# Recognizing a nucleotidyltransferase with a nanobody

A surface that mixes charged and oily side chains sets a binder two tasks: to cover the nonpolar groups closely, and to supply partners for the polar groups it takes out of water. This site on a gammaproteobacterial nucleotidyltransferase, spread over helices, strands and loops, poses both.

Target sequence: MLLDALHAQKDAIHAACCQYGARRIRVFGSVARGEERPDSDIDFLVDFPRGYDLFAQRLPLAERLAEITGRQLDVIPEHELNRHIRARVLQEAVDL

Starting nanobody: QVQLQESGGGLEQAGDSLRLSCAASGLTVSTNRMGWFRQAPGKEREFVAYIHSGDVIIYYTNSVKGRFTISRDNAKNTVYLQMNSLKPEDTAVYYCARVLTFPGIFNLSGVDYWGQGTQVTVSS

Here is the predicted structure of the unmutated complex.
Amino acid sequence: MLLDALHAQKDAIHAACCQYGARRIRVFGSVARGEERPDSDIDFLVDFPRGYDLFAQRLPLAERLAEITGRQLDVIPEHELNRHIRARVLQEAVDL
Amino acid sequence: QVQLQESGGGLEQAGDSLRLSCAASGLTVSTNRMGWFRQAPGKEREFVAYIHSGDVIIYYTNSVKGRFTISRDNAKNTVYLQMNSLKPEDTAVYYCARVLTFPGIFNLSGVDYWGQGTQVTVSS
Repeated sequence: MLLDALHAQKDAIHAACCQYGARRIRVFGSVARGEERPDSDIDFLVDFPRGYDLFAQRLPLAERLAEITGRQLDVIPEHELNRHIRARVLQEAVDL
Repeated sequence: QVQLQESGGGLEQAGDSLRLSCAASGLTVSTNRMGWFRQAPGKEREFVAYIHSGDVIIYYTNSVKGRFTISRDNAKNTVYLQMNSLKPEDTAVYYCARVLTFPGIFNLSGVDYWGQGTQVTVSS
């Protein structure tokens, strides 16, 4: 459901990623599993280089994605994932 | 009604360890963004540690990184802060919080529920 809507918006999403230096964007969590509620947040997994600028890249990307999707969300850099759950997140993640 | 109740504060010596607990009711800690904040006398309340829903990502303020560990026990609906290698500058009232949005760790308006706080005092 929501995953289909995100795929339909992929050109805008990819353009936002390009603008703010994210090289890959995936979705994980309830949306990736098709278990989202109507008010669920979107969990985006992004590939940022180490040393990215939080205020110039990550937060503005999150704001732009919120404009595109109309929903609350988090932008999670892949290299900052909690090591104890990393494998599970990567297994369920879906490329946009 | 959401309630966050901190416990475990006390008087410690520098180098000691202490574990704070935050028992939650009216919300499920595992599906929420949770954090610990602290307020030293005469200072603004500041971010200490953050745990994203599902434990997906964990952040610490630089001064506690490597010494403090945030965790949760979903069966007890409780969030913890393990504080090791305590320093006098860790002296503060520690608050458990539900963080509504991630930017909320940079300004307090993104926090929508606060605990009552627990005092931690570290003597040299």

Numbering is sequential along each chain, with no antibody scheme. All structures, and all verdicts on whether a mutation helps or harms binding, are computed rather than measured.

At the outset, the binder's Arg33 in CDR1 forms salt bridges with target Asp41 and Asp74. In CDR2, His52 hydrogen-bonds to target Asp74, while Asp55 and Val56 make backbone hydrogen bonds with target Asn82. CDR3 lays phenylalanines against a target helix. Each step mutates the incumbent, the best nanobody so far.

## Step 1: lysine for Phe102

Lysine goes in place of Phe102, a CDR3 residue resting on the target's helical Arg58 and Leu59. The variant is predicted to bind far worse and is discarded. No reliable pose emerges. The mutation probably costs twice, removing a broad nonpolar face and bringing positive charge near an arginine.

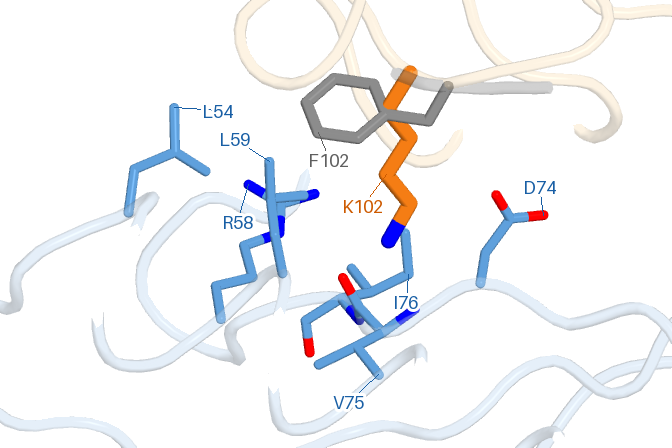
Lysine in place of Phe102, overlaid on the earlier pose near target Arg58 and Leu59, with the old side chain gray, the new orange and target residues blue. Each close-up shows one of several predicted models, with close polar atoms joined by dashes; the discussion ignores those that don't recur across predictions.

## Step 2: leucine for Val56, methionine for Phe102

Leucine in place of Val56 alters a contact with target Phe28 and Ile85, and methionine in place of Phe102 alters the one with target Arg58 and Leu59. A much weaker binder is expected, so the incumbent stays. The complex cannot be modelled with confidence. Both replacements are nonpolar, which suggests that shape matters, though either could be responsible.

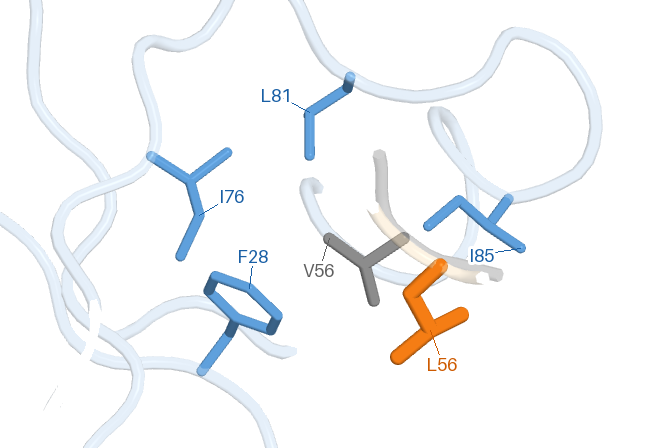
Leucine in place of Val56, near target Phe28 and Ile85.

## Step 3: tyrosine for Phe106

Tyrosine in place of Phe106 adds a hydroxyl to a CDR3 ring that lies against target Leu54 and Phe55. This variant is predicted to bind better and becomes the incumbent. Tyrosine keeps the same partners, as befits an aromatic ring on a nonpolar patch. No new hydrogen bond appears, and the contacts leave the gain unexplained.

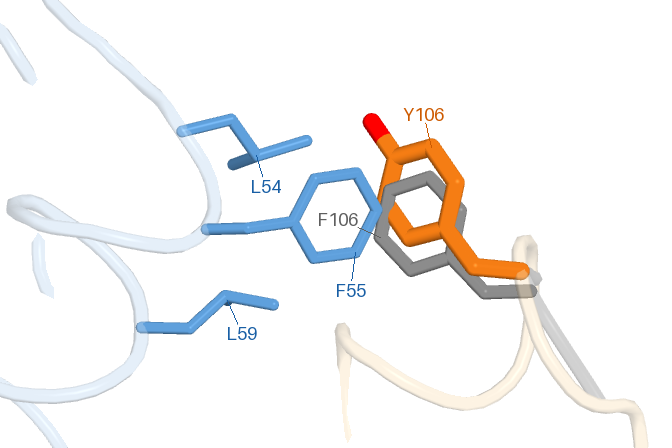
Tyrosine in place of Phe106, beside target Leu54 and Phe55.

## Step 4: arginine for Leu100, tryptophan for Tyr106

In CDR3, Leu100 makes a backbone hydrogen bond with target Gln72, and Tyr106 covers target Leu54 and Phe55. With arginine and tryptophan in their respective places, the nanobody is predicted to bind far worse and is set aside. The arginine only grazes Gln72, and the tryptophan keeps Leu54 but loses Phe55. Either loss could matter; a larger ring need not cover more of a patch.

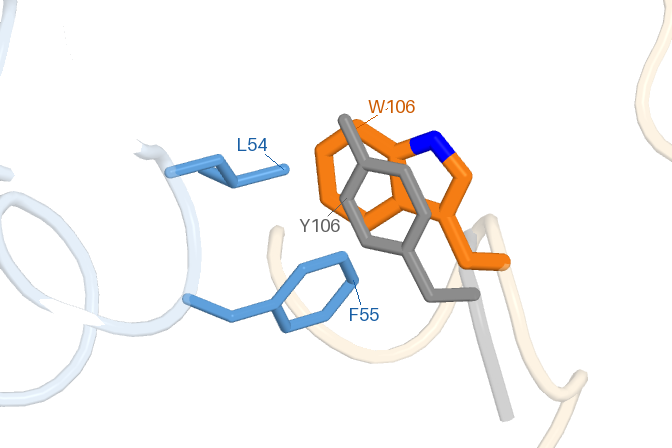
Tryptophan in place of Tyr106, with target Leu54 and Phe55.

## Step 5: phenylalanine for Thr101 and Tyr106

Phenylalanine goes in place of both Thr101, which brushes target Gln72 from CDR3, and Tyr106, on target Leu54 and Phe55. The result is expected to be a far weaker binder and is dropped. Its placement is uncertain. Because the starting design accommodates Phe106, the added bulk at 101 is the likelier cause.

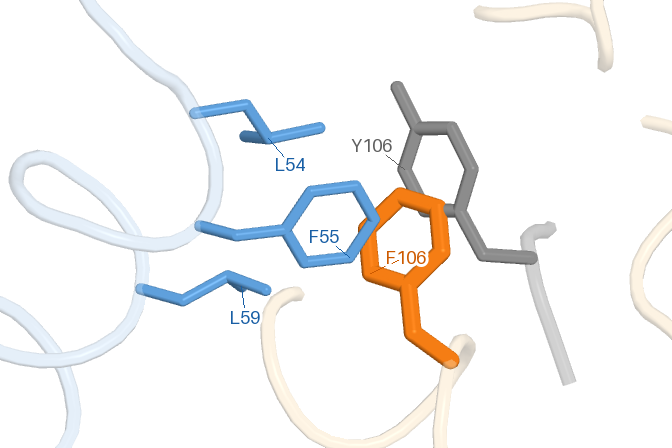
Phenylalanine in place of Tyr106, near target Leu54, Phe55 and Leu59.

## Step 6: serine for Tyr106

Serine in place of Tyr106 keeps a hydroxyl but removes the ring that meets target Leu54 and Phe55. The incumbent stands, as the variant is predicted to bind much worse. No dependable pose is found. Serine is presumably too short and polar to cover this patch.

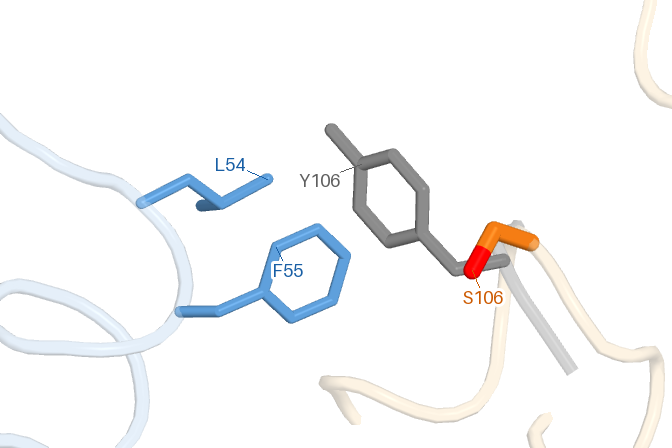
Serine in place of Tyr106, overlaid on the earlier pose by target Leu54 and Phe55.

## Step 7: leucine for Val56, glycine for Leu108

Leucine goes in place of Val56, against target Phe28 and Ile85, and glycine in place of Leu108, a CDR3 residue with no lasting target contact. The pair is expected to give a far weaker binder and is not kept. The docking is unresolved. Leucine may fit poorly, or glycine may loosen CDR3, since a residue can support a loop without touching the target.

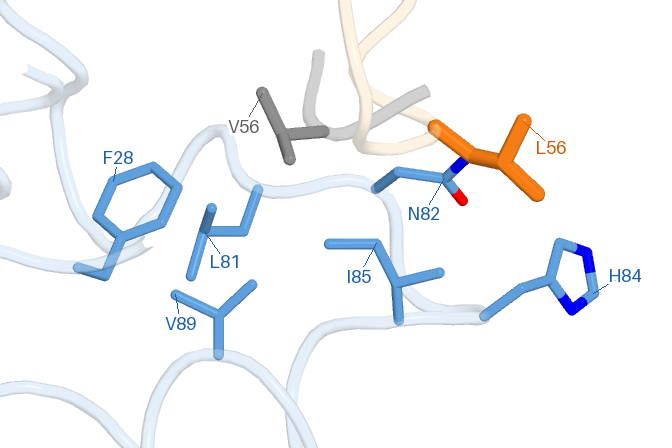
Leucine in place of Val56, overlaid on the earlier pose near target Phe28, Asn82 and Ile85.

## Step 8: isoleucine for Tyr59, leucine for Tyr106

The binder's Tyr59, in CDR2, hydrogen-bonds to target Arg58 and Glu80 and leans on the latter; Tyr106 covers target Leu54 and Phe55. With isoleucine at 59 and leucine at 106, the design is predicted to bind far worse and is rejected. It has no trustworthy pose. Isoleucine cannot form those side-chain hydrogen bonds and leucine lacks a flat face, so both may contribute.

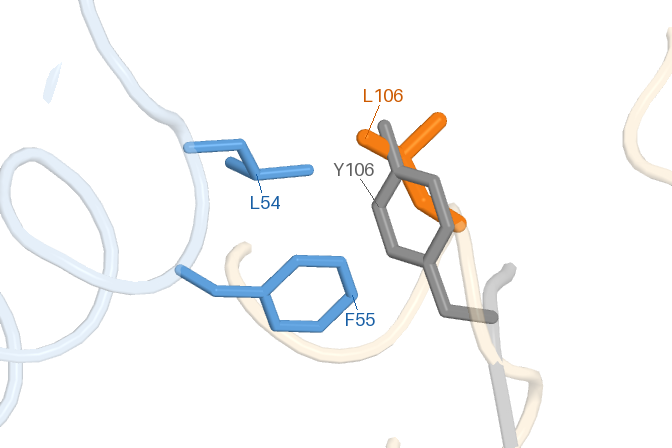
Leucine in place of Tyr106, beside target Leu54 and Phe55.

## Step 9: proline for Ile57, histidine for Tyr106

Proline goes in place of Ile57, which sits against target Ile76 and Glu80 from CDR2, and histidine in place of Tyr106, on target Leu54 and Phe55. A far weaker binder is expected, and neither mutation survives. The model settles on no clear arrangement. Proline may distort the neighboring backbone that bonds to target Asn82, while histidine offers a smaller, more polar ring.

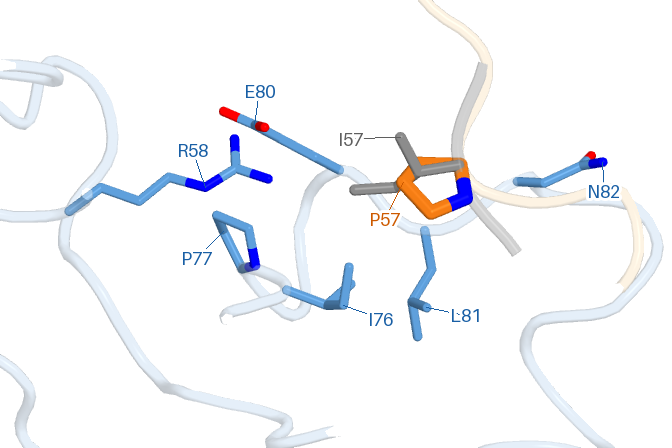
Proline in place of Ile57, overlaid on the earlier pose near target Ile76, Glu80 and Asn82.

## Step 10: glutamine for Val56, valine for Phe102

Glutamine in place of Val56 changes the contact with target Phe28 and Ile85, and valine in place of Phe102 the contact with target Arg58 and Leu59. This combination is predicted to bind much worse and is abandoned. Its pose is unreliable. A polar amide among oily residues and a shortened reach toward the helix are both plausible costs.

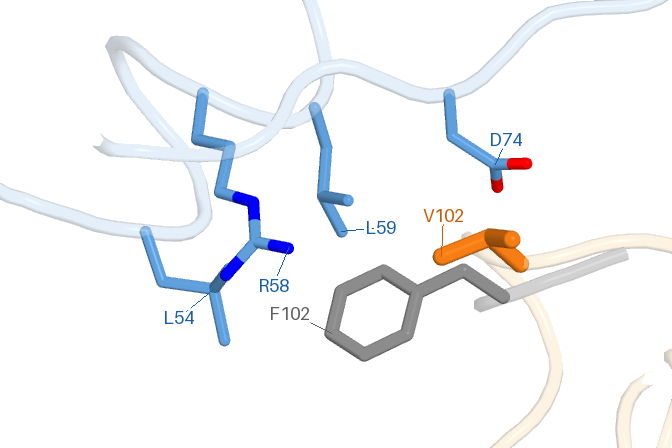
Valine in place of Phe102, overlaid on the earlier pose by target Arg58 and Leu59.

## Step 11: tyrosine for Thr101

Tyrosine goes in place of Thr101, whose only contact is a light one with target Gln72. The variant is expected to be a weaker binder, leaving the incumbent unchanged. The ring finds no steady partner. As with phenylalanine in step 5, its bulk may disturb the loop next to Phe102.

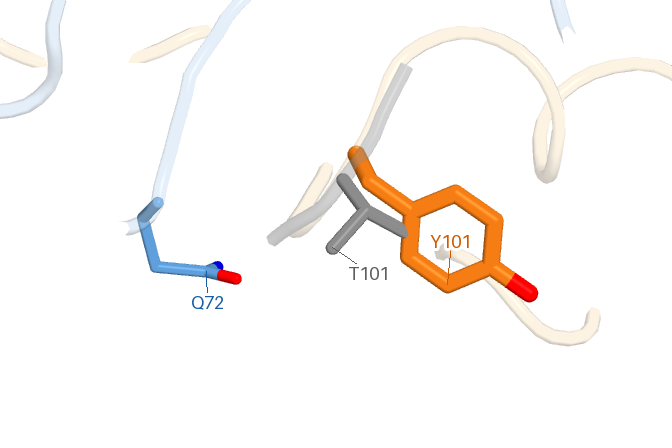
Tyrosine in place of Thr101, with target Gln72.

## Step 12: valine for Ile57, phenylalanine for Tyr106

Valine in place of Ile57 trims a side chain touching target Ile76 and Glu80, and phenylalanine in place of Tyr106 restores the original ring on target Leu54 and Phe55. The design is predicted to bind better, and both mutations pass into the new incumbent.

Both positions keep their partners. Nearby, the binder's Val56 now meets target Ile76 instead of Ile85, and its Tyr59 also leans on target Arg58. Only Val57 distinguishes this design from the start, which it is also predicted to surpass, so valine earns the credit in that comparison. The shorter branch may let CDR2 settle more snugly.

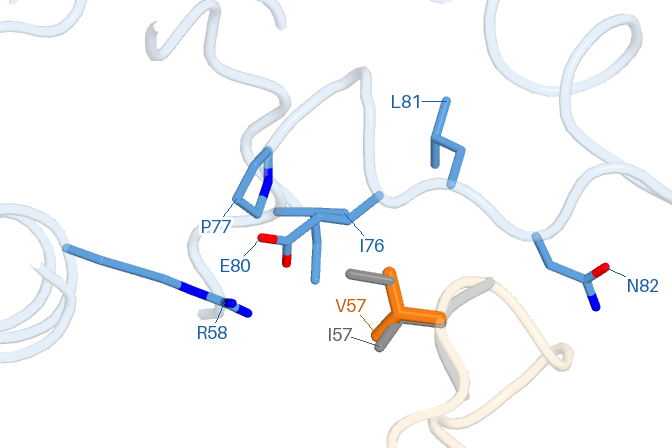
Valine in place of Ile57, near target Arg58, Ile76 and Glu80.

## Step 13: leucine for Val56, proline for Thr101

Leucine goes in place of Val56, now against target Phe28 and Ile76, and proline in place of Thr101, at the edge of target Gln72. The variant is predicted to bind far worse and is not adopted.

Leucine trades Ile76 for Ile85, and proline touches target Asp41, Gln72 and Leu73. The binder's Arg33 gains a salt bridge to target Asp43, but Val57 loses target Glu80. Phe102 shifts from target Arg58 to Ala62, and Phe106 from target Phe55 to Arg58. The new contacts apparently fail to repay the displacement of the old.

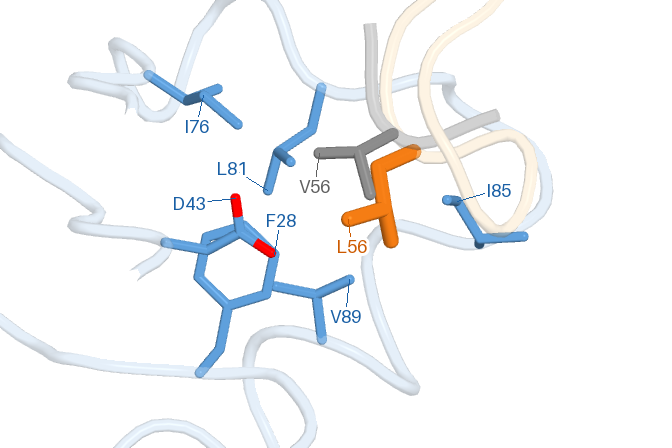
Leucine in place of Val56, among target Phe28, Ile76 and Ile85.

## Step 14: leucine for Val56, threonine for Pro103

Leucine in place of Val56, on target Phe28 and Ile76, is joined by threonine in place of Pro103, which skims target Leu59 from CDR3. A much weaker binder is expected, and the incumbent holds. Leucine loses Ile76, threonine remains a marginal contact, and the binder's Tyr59 stops leaning on target Arg58. CDR2 may be displaced, or CDR3 may miss proline's rigidity.

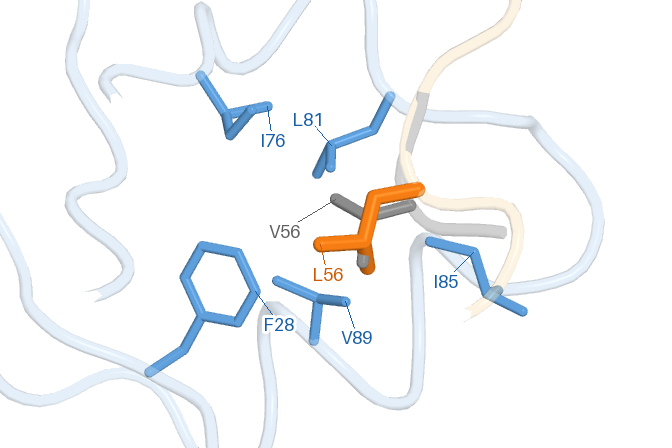
Leucine in place of Val56, near target Phe28 and Ile76.

## Step 15: phenylalanine for Val56

Phenylalanine in place of Val56 enlarges the side chain facing target Phe28 and Ile76. It is predicted to bind far worse and is discarded. The ring keeps Phe28 and the backbone bond to target Asn82, and reaches target Asp43, Ile85 and Val89, but leaves Ile76. Crowding, or shielding Asp43 from water, may outweigh the wider contact. A size limit would also fit the leucine and glutamine variants.

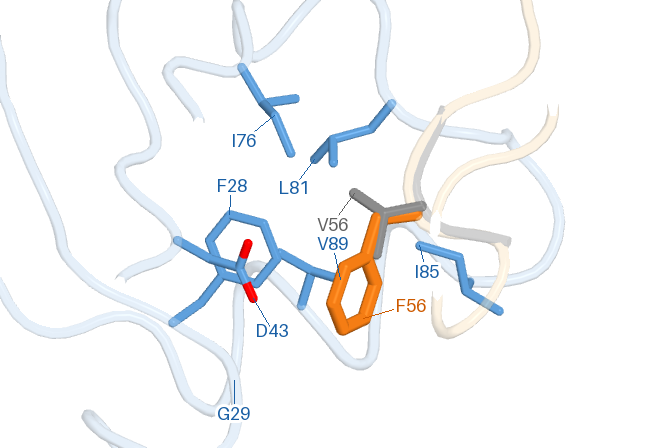
Phenylalanine in place of Val56, among target Phe28, Asp43, Ile85 and Val89.

## Step 16: phenylalanine for Val57, methionine for Phe102

Phenylalanine goes in place of Val57, against target Ile76 and Glu80, and methionine in place of Phe102, against target Arg58 and Leu59. The variant is expected to be a far weaker binder and goes no further. No convincing complex is modelled. A ring may overfill the space that suits valine, though flexible methionine could equally be the cause.

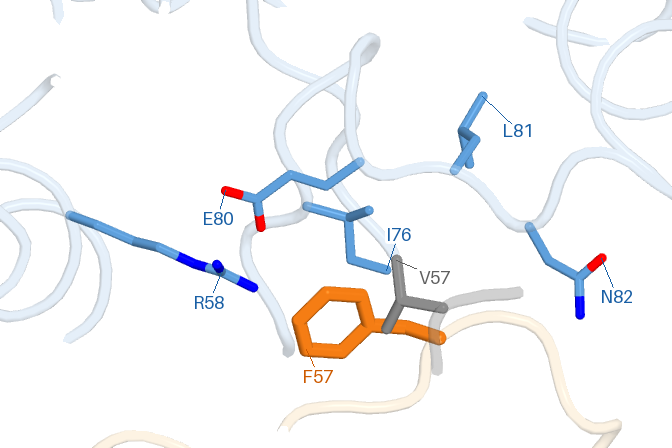
Phenylalanine in place of Val57, near target Ile76 and Glu80.

## Step 17: leucine for Ile58 and Phe106

Leucine goes in place of both the binder's Ile58, which lightly touches target Asn82 from CDR2, and Phe106, on target Leu54 and Phe55. This design is predicted to bind much worse, so the incumbent remains. Its pose is indeterminate. The loss of the ring echoes steps 6 and 8, but altered branching at 58 may contribute.

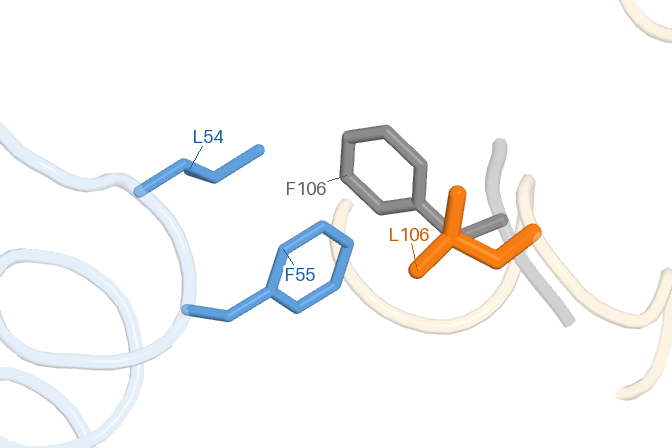
Leucine in place of Phe106, overlaid on the earlier pose by target Leu54 and Phe55.

## The resulting nanobody

The best design overall comes from step 12. It differs from the start only by valine in place of Ile57, and is predicted to bind better, with a confidently modelled interface.

Final sequence: QVQLQESGGGLEQAGDSLRLSCAASGLTVSTNRMGWFRQAPGKEREFVAYIHSGDVVIYYTNSVKGRFTISRDNAKNTVYLQMNSLKPEDTAVYYCARVLTFPGIFNLSGVDYWGQGTQVTVSS

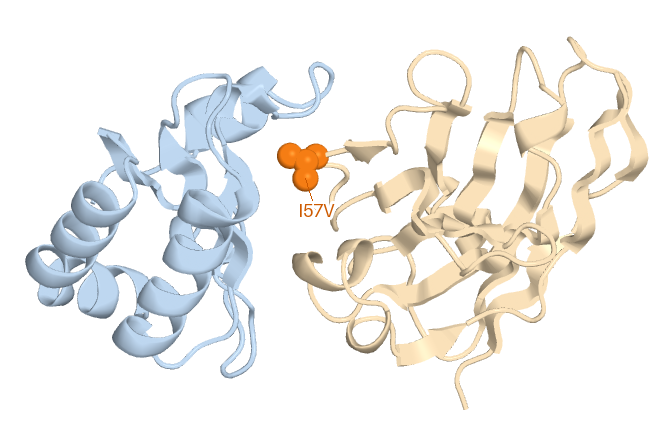
The final complex, with the target pale blue, the binder pale orange and the changed side chain as orange spheres.

## What this target wants from a binder

The predictions favor compact, branched side chains in CDR2: valine at 56 against target Phe28 and Ile76, and valine at 57 against target Ile76 and Glu80. In CDR3 they favor phenylalanine at 102 on target Arg58 and Leu59, and phenylalanine or tyrosine at 106 on target Leu54 and Phe55. Tyrosine has the edge alongside Ile57 but is untested with Val57.

The favored designs also retain a polar network: Arg33 with target Asp41 and Asp74, His52 with target Asp74, the backbone bonds from positions 55 and 56 to target Asn82, and Tyr59 with target Arg58 and Glu80. None of these bonds is tested in isolation.

Single mutations argue against lysine at 102, serine at 106, phenylalanine at 56 and tyrosine at 101. Paired mutations cast less certain doubt on leucine at 56, proline or a ring at 57, methionine or valine at 102, and leucine, histidine or tryptophan at 106. At this site, the predictions favor a close fit over added bulk.